The target was Sjogrens syndrome scleroderma autoantigen 1, from a Nitrososphaerales archaeon: MAEVKKDKMGDAAKLIRKGAILLKEVCPKCGGLQVRYKNRSLCVNCDDLSDLVSIERVSLEGGVPASLGDIALDKIQRLSDALSKEEDVEKQASIARLILIYMEIIEKMKKA

The starting antibody Fv, numbered sequentially along each chain, with H: and L: distinguishing its heavy and light residues from the unprefixed target residues, was: VH: EVQLVESGGGLVQPGGSLRLSCAASGFFVYFSSMHWVRQAPGKGLEWVASIKPALDRTYYADSVKGRFTISADTSKNTAYLQMNSLRAEDTAVYYCARMTYSMRSSYWGQGTLVTVSS VL: DIQMTQSPSSLSASVGDRVTITCRASQSISNYLAWYQQKPGKAPKLLIYSASSLASGVPSRFSGSRSGTDFTLTISSLQPEDFATYYCQQYVTYPYTFGQGTKVEIK

Predicted starting complex, target first:
Amino acid sequence: MAEVKKDKMGDAAKLIRKGAILLKEVCPKCGGLQVRYKNRSLCVNCDDLSDLVSIERVSLEGGVPASLGDIALDKIQRLSDALSKEEDVEKQASIARLILIYMEIIEKMKKA
Amino acid sequence: EVQLVESGGGLVQPGGSLRLSCAASGFFVYFSSMHWVRQAPGKGLEWVASIKPALDRTYYADSVKGRFTISADTSKNTAYLQMNSLRAEDTAVYYCARMTYSMRSSYWGQGTLVTVSS
Amino acid sequence: DIQMTQSPSSLSASVGDRVTITCRASQSISNYLAWYQQKPGKAPKLLIYSASSLASGVPSRFSGSRSGTDFTLTISSLQPEDFATYYCQQYVTYPYTFGQGTKVEIK
Repeated sequence: MAEVKKDKMGDAAKLIRKGAILLKEVCPKCGGLQVRYKNRSLCVNCDDLSDLVSIERVSLEGGVPASLGDIALDKIQRLSDALSKEEDVEKQASIARLILIYMEIIEKMKKA
Repeated sequence: EVQLVESGGGLVQPGGSLRLSCAASGFFVYFSSMHWVRQAPGKGLEWVASIKPALDRTYYADSVKGRFTISADTSKNTAYLQMNSLRAEDTAVYYCARMTYSMRSSYWGQGTLVTVSS
Repeated sequence: DIQMTQSPSSLSASVGDRVTITCRASQSISNYLAWYQQKPGKAPKLLIYSASSLASGVPSRFSGSRSGTDFTLTISSLQPEDFATYYCQQYVTYPYTFGQGTKVEIK
């Protein structure tokens, strides 16, 4: 299971809202969640994200970006469909981990 | 295969109430953004309400706020629109739609007619 | 609220014609614009999403483009089944809003 430490969830969510893409592969060092942001692959636990999330706002002129919750809803639907068709146990585990991550994101977005 | 089937339309007097249903198959309503869009006879499309059940969020057009309530029963995979204090200007075909944030998938039901007339 | 102004409100065209429909947003909506086709008595059908991406199963004669807050739907060679009403829709923020529609009629 991809690990996201409690104090890193907020930073990870901020990076995803700024356009970071969740990576399928877990961090080889800690098993944590990895993202790609501005052509860099980062582990949300191992790498210091504070400079990236403190970089001045992404300009989202007038419009609201697709919320992280909306992205998570769509991803869960697609991942569930993929999981139902996947027969390789290791790939099944990877899909399930992504679903769990997106479900945690949904839970955090309910409180916002 | 994704399907959306609306029901519950009919003729009602002003001030009356109706409950529309949108039965869904081929996807989970709980993890969806579900929408009601209406079209008055000979007119264009007007968004009415949306629900994101997993996010526990609802949204309403100003024209229906306070009178209409959108909801979902995830055990039945069905969205609802409770319409109260109906007015003549609510007369329309009501469509249920599932839209993703990217709009890559946009599925619509066939619509159900609501007529509000004395 | 974001207003979507669609132009023209109707047009007459012949099979084989190139048809262009425009939609202007009252403020920036980035690329969060969809185009729908609707035939009488039927639900709208998605043609284009993200301003220029073709929805699944939609013929390649349909295309969409964006210039700032101006959006264009183009049908490169009109076919008999394309006589319908077309709507643009912004989906950047609630309330979602539609253009008033463009009816494409046989000449």

Every structure and binding outcome here was predicted by computation, and none was checked by experiment.

The first variant was H:Asp56Glu/L:Asn31Ser, in CDR-H2 and CDR-L1, where neither original residue had steady contact with the target. Adding these replacements was predicted to make binding tighter, and the variant became the current lead. H:Glu56 lay against Lys110 and formed a salt bridge with it, while L:Ser31 stayed out of contact. The extra methylene of glutamate probably brought the negative charge within reach of the lysine.

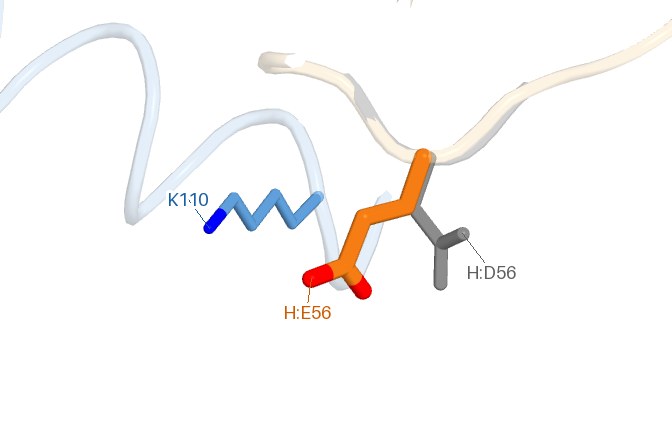
H:Asp56Glu is shown beside Lys110, with the old side chain gray, the new one orange and the target blue. These views use one predicted model apiece and draw its polar contacts as dashes; the text goes by what most predictions agree on, which may be fewer bonds.

Next came H:Phe31Thr/H:Ser32Tyr, in CDR-H1. H:Phe31 had rested against Ile76, Gln77, Met103 and Ile106, and both its backbone and H:Ser32 had hydrogen-bonded to Gln77. With this pair, the modelled hold on the target loosened, so the lead stood. H:Thr31 kept only Ile76 and the backbone bond, H:Tyr32 touched Gln77 without bonding, and the binder shifted. Threonine was probably too small to cover this largely hydrophobic patch.

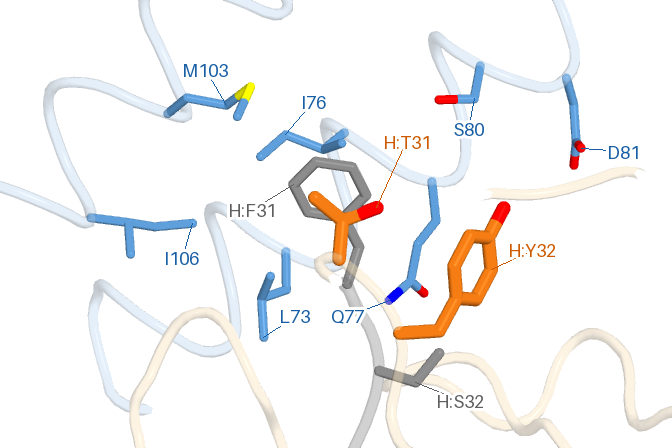
H:Phe31Thr/H:Ser32Tyr is shown with Ile76, Gln77, Met103 and Ile106.

H:Ser32Asn/H:Tyr101Trp/L:Ser28Arg replaced the serine bonded to Gln77, a CDR-H3 tyrosine lying across Ala66, Asp70, Ile71 and Asp74, and a light-chain serine that grazed Gly62. The predicted binding outlook was negative, and the variant was dropped. Tryptophan kept the tyrosine's partners, but the pose moved, H:Asn32 only brushed Gln77, and the backbones of H:Phe28 and H:Phe31 lost their bonds to it. That loosening around Gln77 may explain the result.

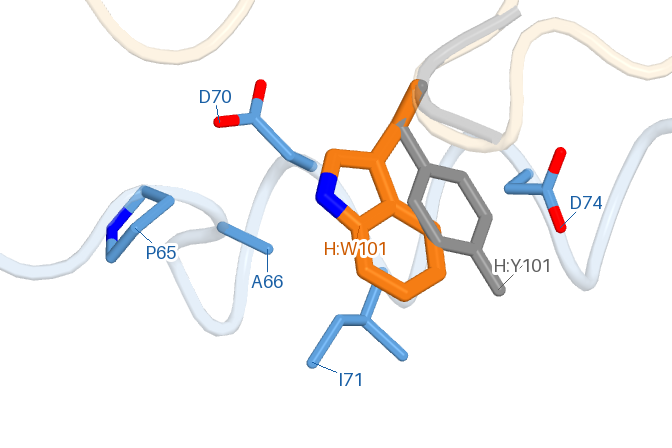
H:Tyr101Trp is shown near Ala66, Asp70, Ile71 and Asp74, with the old binder laid onto the new pose.

In H:Phe31Asn/H:Leu55Phe/L:Ser28Gly/L:Ser30Thr, the heavy-chain positions were the ring over Ile76 and Met103 and a CDR-H2 leucine seated against Gly69, Leu73 and Ile106. The serines had only skimmed Gly62 and Gly63. Predicted affinity fell sharply, and the lead was kept. The variant could not be placed reliably, so its contacts were unknown. Adding polarity at one hydrophobic site and bulk at its neighbor may have spoiled the fit.

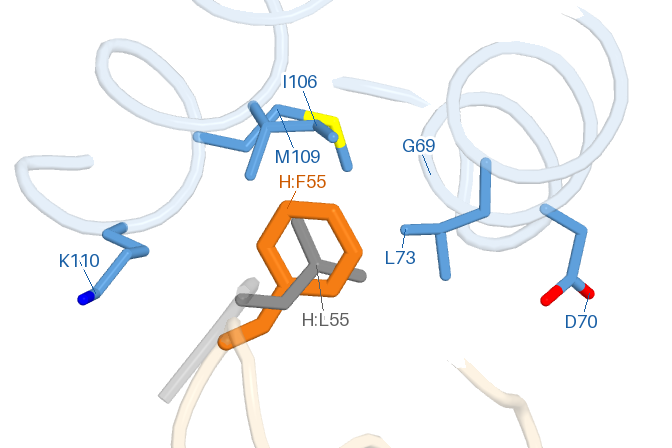
H:Leu55Phe is shown among Gly69, Leu73, Ile106 and Met109.

H:Phe31Tyr/H:Arg98Tyr changed the same ring, along with a CDR-H3 arginine at the fringe of Gln77. The computation gave tighter binding, and this became the current lead. In a shifted pose, H:Tyr31 covered Leu73, Ile76, Gln77 and Ile106 and kept its backbone bond, though H:Ser32 lost its bond to Gln77. H:Tyr98 remained peripheral. An aromatic ring seemed to suit the patch, but the contacts did not reveal which replacement helped.

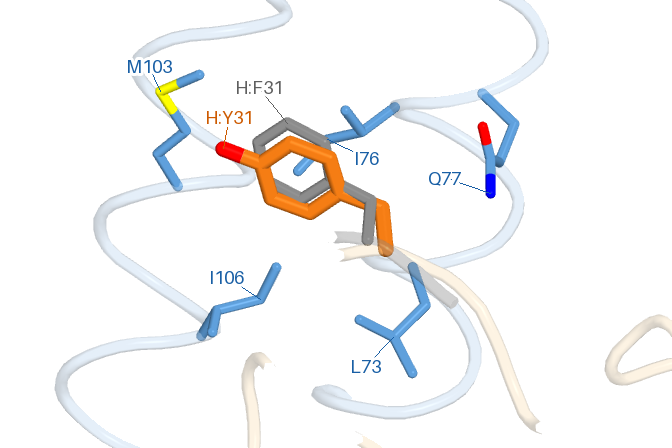
H:Phe31Tyr is shown against Leu73, Ile76, Gln77, Met103 and Ile106.

Then came H:Thr100Ser/H:Ser105Trp/H:Ser106Thr/L:Val92Arg, in CDR-H3 and CDR-L3. The threonine had lightly touched Asp74, the valine had skimmed Gly62 through Pro65, and neither serine had a steady partner. Adding these replacements was expected to tighten binding, and all were carried forward. H:Trp105 now leaned on Arg78, and as the pose adjusted, H:Tyr101 reached Ser67 and the H:Ser102 backbone bonded to Asp74. An indole ring pairs well with arginine's flat, charged end, making the tryptophan a plausible contributor, though it was not tested alone.

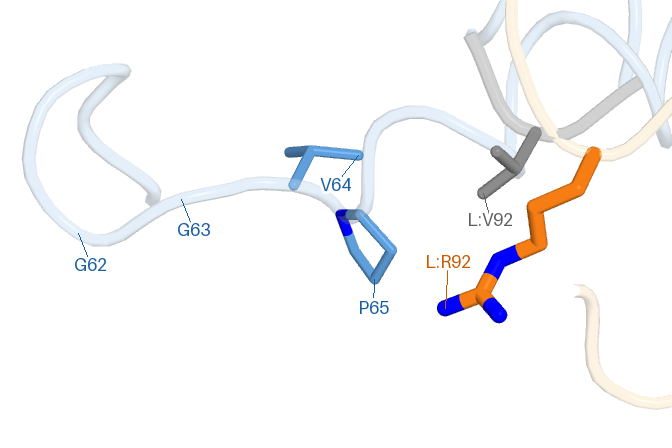
L:Val92Arg is shown beside Gly62, Gly63, Val64 and Pro65.

The next variant was H:Tyr31Ile/H:Ser32Gly/H:Ala54Ser/H:Leu55Lys. In the current lead, H:Tyr31 covered Leu73, Ile76 and Met103, H:Leu55 met Gly69, Leu73, Ile106 and Met109, and the other two made only glancing contact. The predicted hold loosened greatly, and the variant was set aside. No dependable pose emerged, but losing the ring while putting a charge against hydrophobic side chains was a likely cost.

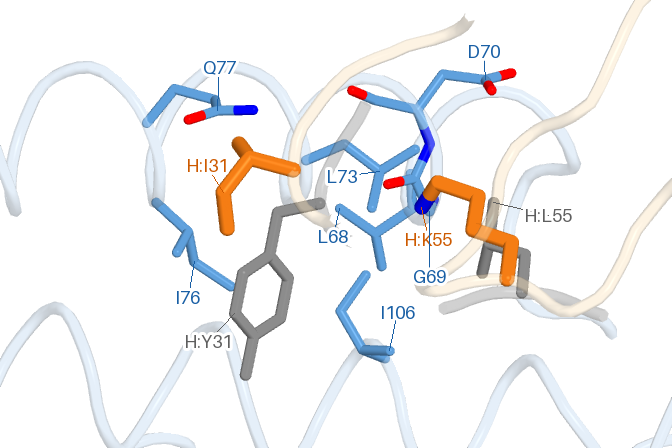
H:Tyr31Ile/H:Leu55Lys is shown near Leu73, Ile76 and Ile106, laid onto the earlier design's pose.

H:Arg57Ser/H:Tyr101Arg replaced a CDR-H2 arginine bonded to the Met109 backbone and the tyrosine over Ser67, Asp70 and Ile71. The computed outlook for binding was unfavorable, leaving the lead unchanged. H:Ser57 had no lasting contact, H:Arg101 met Ala66 and Asp70 but not Ile71, and H:Ser102 lost its bond to Asp74. Serine was probably too short to reach Met109, and arginine may have been a poor substitute for the ring.

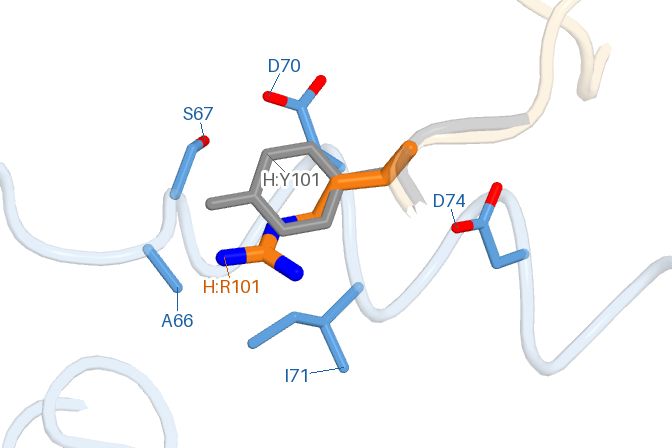
H:Tyr101Arg is shown with Ala66, Ser67, Asp70, Ile71 and Asp74, with the old binder laid onto the new pose.

H:Phe28Tyr/H:Tyr31Val/H:Ala54Ser/H:Leu55Val involved a residue whose backbone bonded to Gln77, a marginal alanine, and the tyrosine and leucine that shared Leu73. Modelled affinity dropped steeply, and nothing was carried forward. The pose was too uncertain to read. Valine is hydrophobic but short, so the result suggested that these sites might need reach as well as a nonpolar surface.

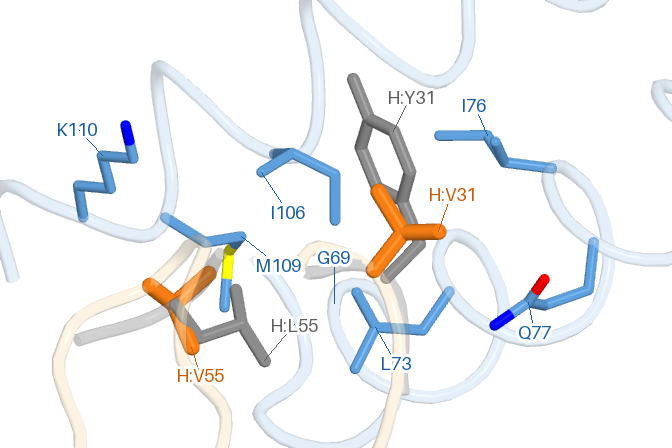
H:Tyr31Val/H:Leu55Val is shown near Gly69, Leu73, Ile76 and Ile106, laid onto the earlier design's pose.

H:Tyr31Met/H:Arg57Leu/H:Ser100Asn/H:Trp105Ala changed residues that had, respectively, covered the Ile76 patch, bonded to Met109, grazed Asp74 and leaned on Arg78. Much weaker binding was computed, and the lead stayed. With no trustworthy structure, the cause remained open, although removing two rings and a hydrogen-bond donor may have undermined several parts of the interface at once.

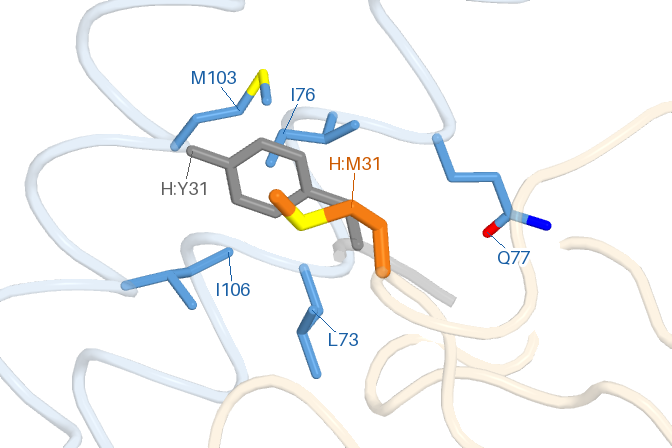
H:Tyr31Met is shown with Leu73, Ile76, Gln77, Met103 and Ile106.

H:Leu55Tyr/H:Tyr101Leu swapped residue types between the site on Leu73 and Ile106 and the site on Asp70 and Ile71. The swap was predicted to weaken binding and was not kept. H:Tyr55 retained the leucine's partners, added Lys110 and bonded to the Gly69 backbone, while H:Leu101 still met Asp70 and Ile71. But the binder shifted, losing the packing of H:Glu56 against Lys110 and the bonds from H:Arg57 and H:Ser102. Making room for the larger side chain may have cost more than it gained.

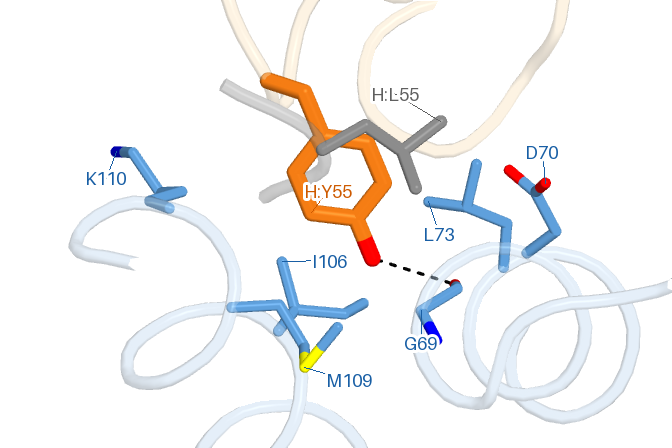
H:Leu55Tyr is shown among Gly69, Leu73, Ile106, Met109 and Lys110.

H:Tyr31Ile/H:Tyr101Arg replaced the tyrosines over Ile76 and Ile71, whose backbones bonded to Gln77 and Asp74. The binder's modelled grip became far looser, and the lead remained. Both backbone bonds vanished in a shifted pose, with H:Ile31 touching only Ile76 and Gln77, and H:Arg101 only Asp70. H:Arg104 also came near the similarly charged Arg78. The tyrosines had probably helped seat their loops along the target helix.

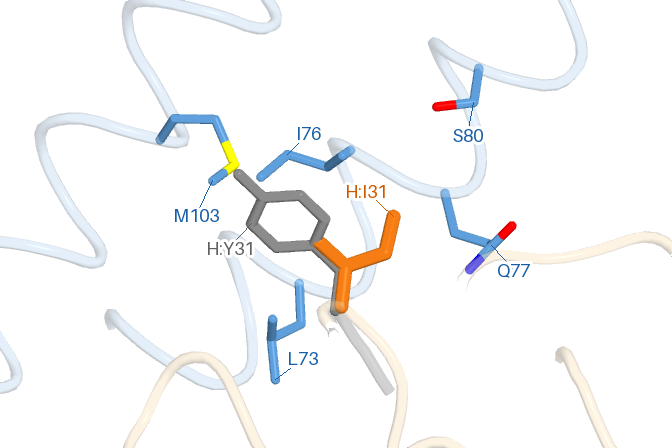
H:Tyr31Ile is shown near Leu73, Ile76, Gln77 and Met103, with the old binder laid onto the new pose.

H:Ser32Asn/H:Leu55Phe/H:Tyr98Arg altered the leucine against Gly69, Leu73, Ile106 and Met109, plus two residues at the edge of Gln77. Expected affinity fell a long way, and the variant was discarded. No reliable contacts could be assigned. Since only the leucine had been closely engaged, a rigid phenyl ring fitting badly there was a reasonable, unproven explanation.

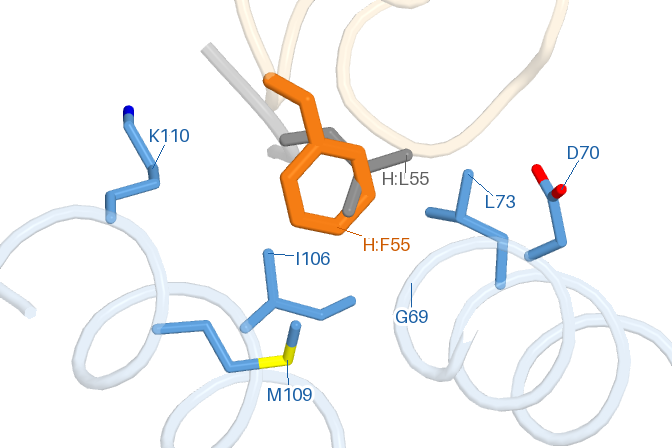
H:Leu55Phe is shown with Gly69, Asp70, Leu73, Ile106 and Met109.

In H:Phe27His/H:Phe28Ser/H:Arg57Glu, the first phenylalanine had brushed Gln77, the second had bonded to it through its backbone, and the arginine had bonded to Met109. The calculation gave far weaker binding, so the lead stood. The pose moved, and although H:His27 and H:Tyr98 bonded to Gln77, the backbone bonds from positions H:28 and H:31 disappeared. H:Glu57 sat near Asp70, where repulsion between the acids probably added to the loss.

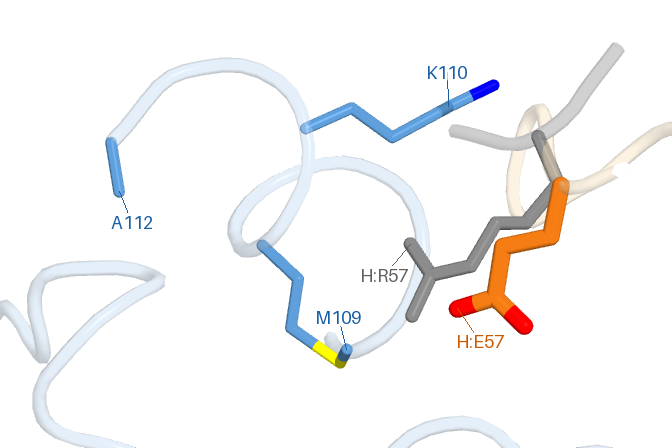
H:Arg57Glu is shown beside Met109, Lys110 and Ala112.

H:Ser33Ala/H:Ser102Asp/L:Tyr32Arg followed. Of the old residues, only H:Ser102 had a steady contact, its backbone bond to Asp74. Adding these replacements was predicted to strengthen binding, and the variant became the current lead. Yet H:Asp102 lost that bond and lay near the negative charge of Asp74, while H:Ala33 and L:Arg32 had no steady partners. The contacts did not explain this gain.

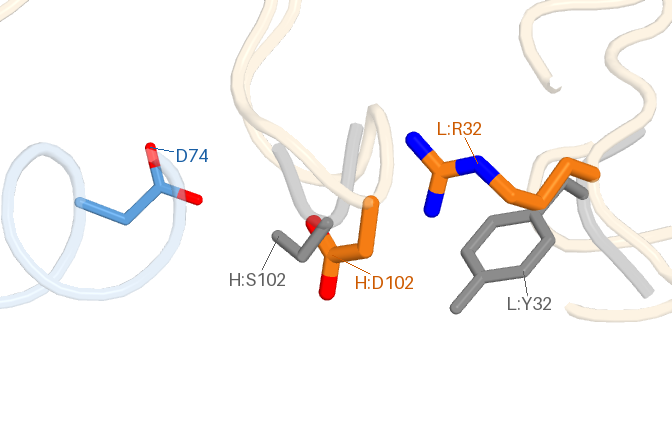
H:Ser102Asp/L:Tyr32Arg is shown with Asp74.

H:Ser32Arg/H:Leu55Phe/H:Tyr101Phe/H:Trp105Arg changed a serine skirting Leu73 and Gln77, the leucine on Ile106, the tyrosine on Ile71 and the tryptophan on Arg78. The predicted hold slackened severely, and the lead was retained. The binder's placement was unresolved. Arginine at H:105 could have repelled Arg78, and phenylalanine at H:55 again accompanied a large loss, though always alongside other replacements.

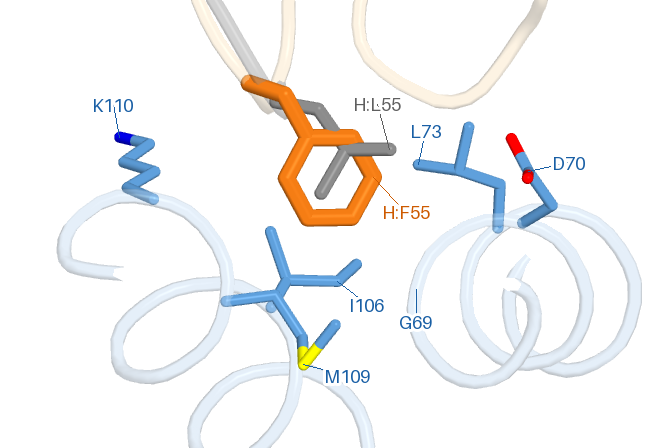
H:Leu55Phe is shown near Gly69, Leu73 and Ile106, laid onto the earlier design's pose.

H:Tyr30Ser/H:Tyr31Phe/H:Tyr101Met replaced one tyrosine grazing Glu107 and Lys110, another spanning Leu73, Ile76, Gln77, Met103 and Ile106, and a third over Ser67, Asp70 and Ile71. The modelled binding outlook was negative, and the variant was passed over. H:Phe31 no longer met Met103, and H:Met101 traded Ser67 for Ala66, while both backbone bonds survived. These modest differences gave no clear explanation.

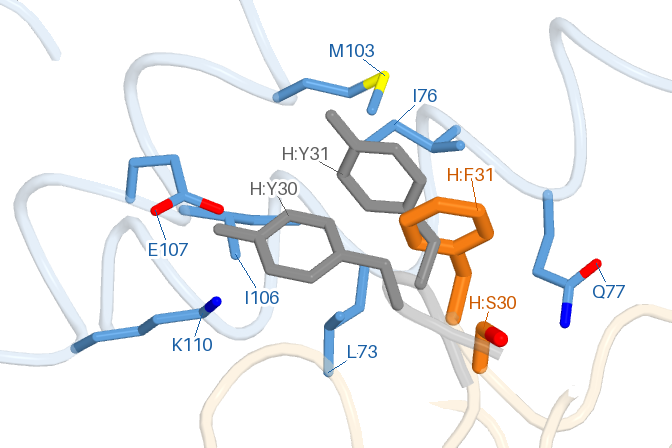
H:Tyr30Ser/H:Tyr31Phe is shown with Leu73, Ile76, Gln77, Met103, Glu107 and Lys110.

H:Leu55Arg/H:Tyr98Val replaced the leucine on Gly69, Leu73 and Ile106 and a tyrosine lightly touching Asp74 and Gln77. Predicted affinity fell, and the lead stayed in place. H:Arg55 formed salt bridges with Glu61 and Asp70 but left Ile106. H:Arg57 exchanged its Met109 bond for a bridge to Glu61, and H:Trp105 came off Arg78. The new charge pairs apparently did not repay the lost packing and hydrogen bond.

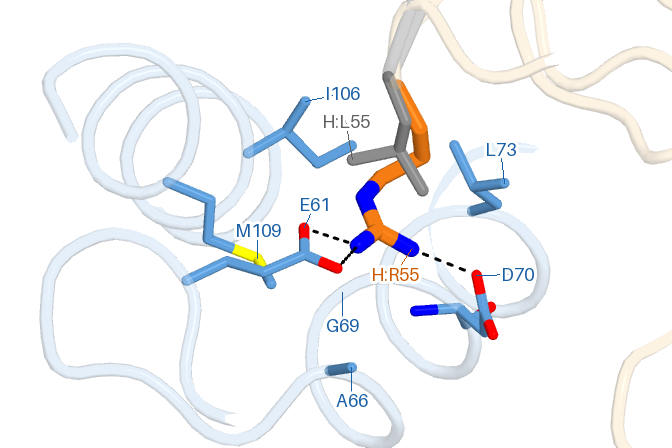
H:Leu55Arg is shown with Glu61, Asp70, Leu73 and Ile106, with the old binder laid onto the new pose.

The best design overall therefore carried H:Phe31Tyr/H:Ser33Ala/H:Asp56Glu/H:Arg98Tyr/H:Thr100Ser/H:Ser102Asp/H:Ser105Trp/H:Ser106Thr and L:Asn31Ser/L:Tyr32Arg/L:Val92Arg. It was predicted to bind far better than the start, with moderate confidence in the modelled interface.

Its sequence was: VH: EVQLVESGGGLVQPGGSLRLSCAASGFFVYYSAMHWVRQAPGKGLEWVASIKPALERTYYADSVKGRFTISADTSKNTAYLQMNSLRAEDTAVYYCAYMSYDMRWTYWGQGTLVTVSS VL: DIQMTQSPSSLSASVGDRVTITCRASQSISSRLAWYQQKPGKAPKLLIYSASSLASGVPSRFSGSRSGTDFTLTISSLQPEDFATYYCQQYRTYPYTFGQGTKVEIK

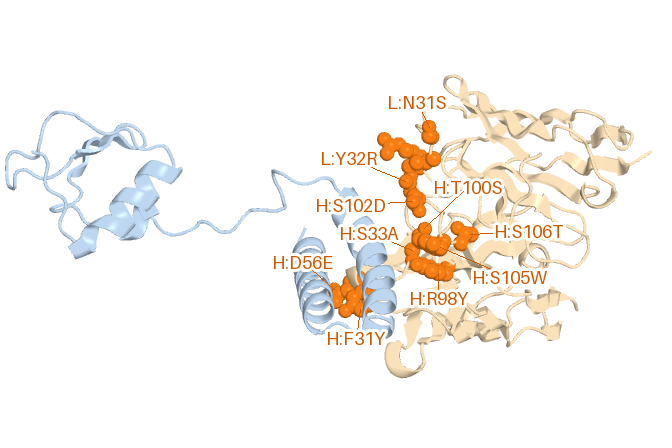
The whole final complex is shown with the target pale blue, the binder pale orange and the side chains that differ from the start as orange spheres.

What the predictions favored was a heavy chain lying across the target's helices, with hydrophobic packing at the center. That meant an aromatic residue at H:31, tyrosine in the best design, over Leu73, Ile76, Met103 and Ile106. It also meant leucine at H:55 against Gly69, Leu73 and Ile106, and tyrosine at H:101 over Ser67, Asp70 and Ile71. Backbone bonds ran from H:28 and H:31 to Gln77 and from H:101 to Asp74. Around them, the favored side chains had reach: H:Lys52 paired with Asp70, H:Glu56 with Lys110, H:Arg57 with the Met109 backbone, and H:Trp105 with Arg78.

Because replacements always came in groups, these preferences remained inferences. The predictions disfavored variants with a nonaromatic residue at H:31, a smaller, aromatic or charged one at H:55, or any of the substitutes tried for H:Ser32, H:Arg57, H:Tyr101 and H:Trp105. They generally favored adding contacts at the rim while leaving the central packing and the backbone bonds to Gln77 intact.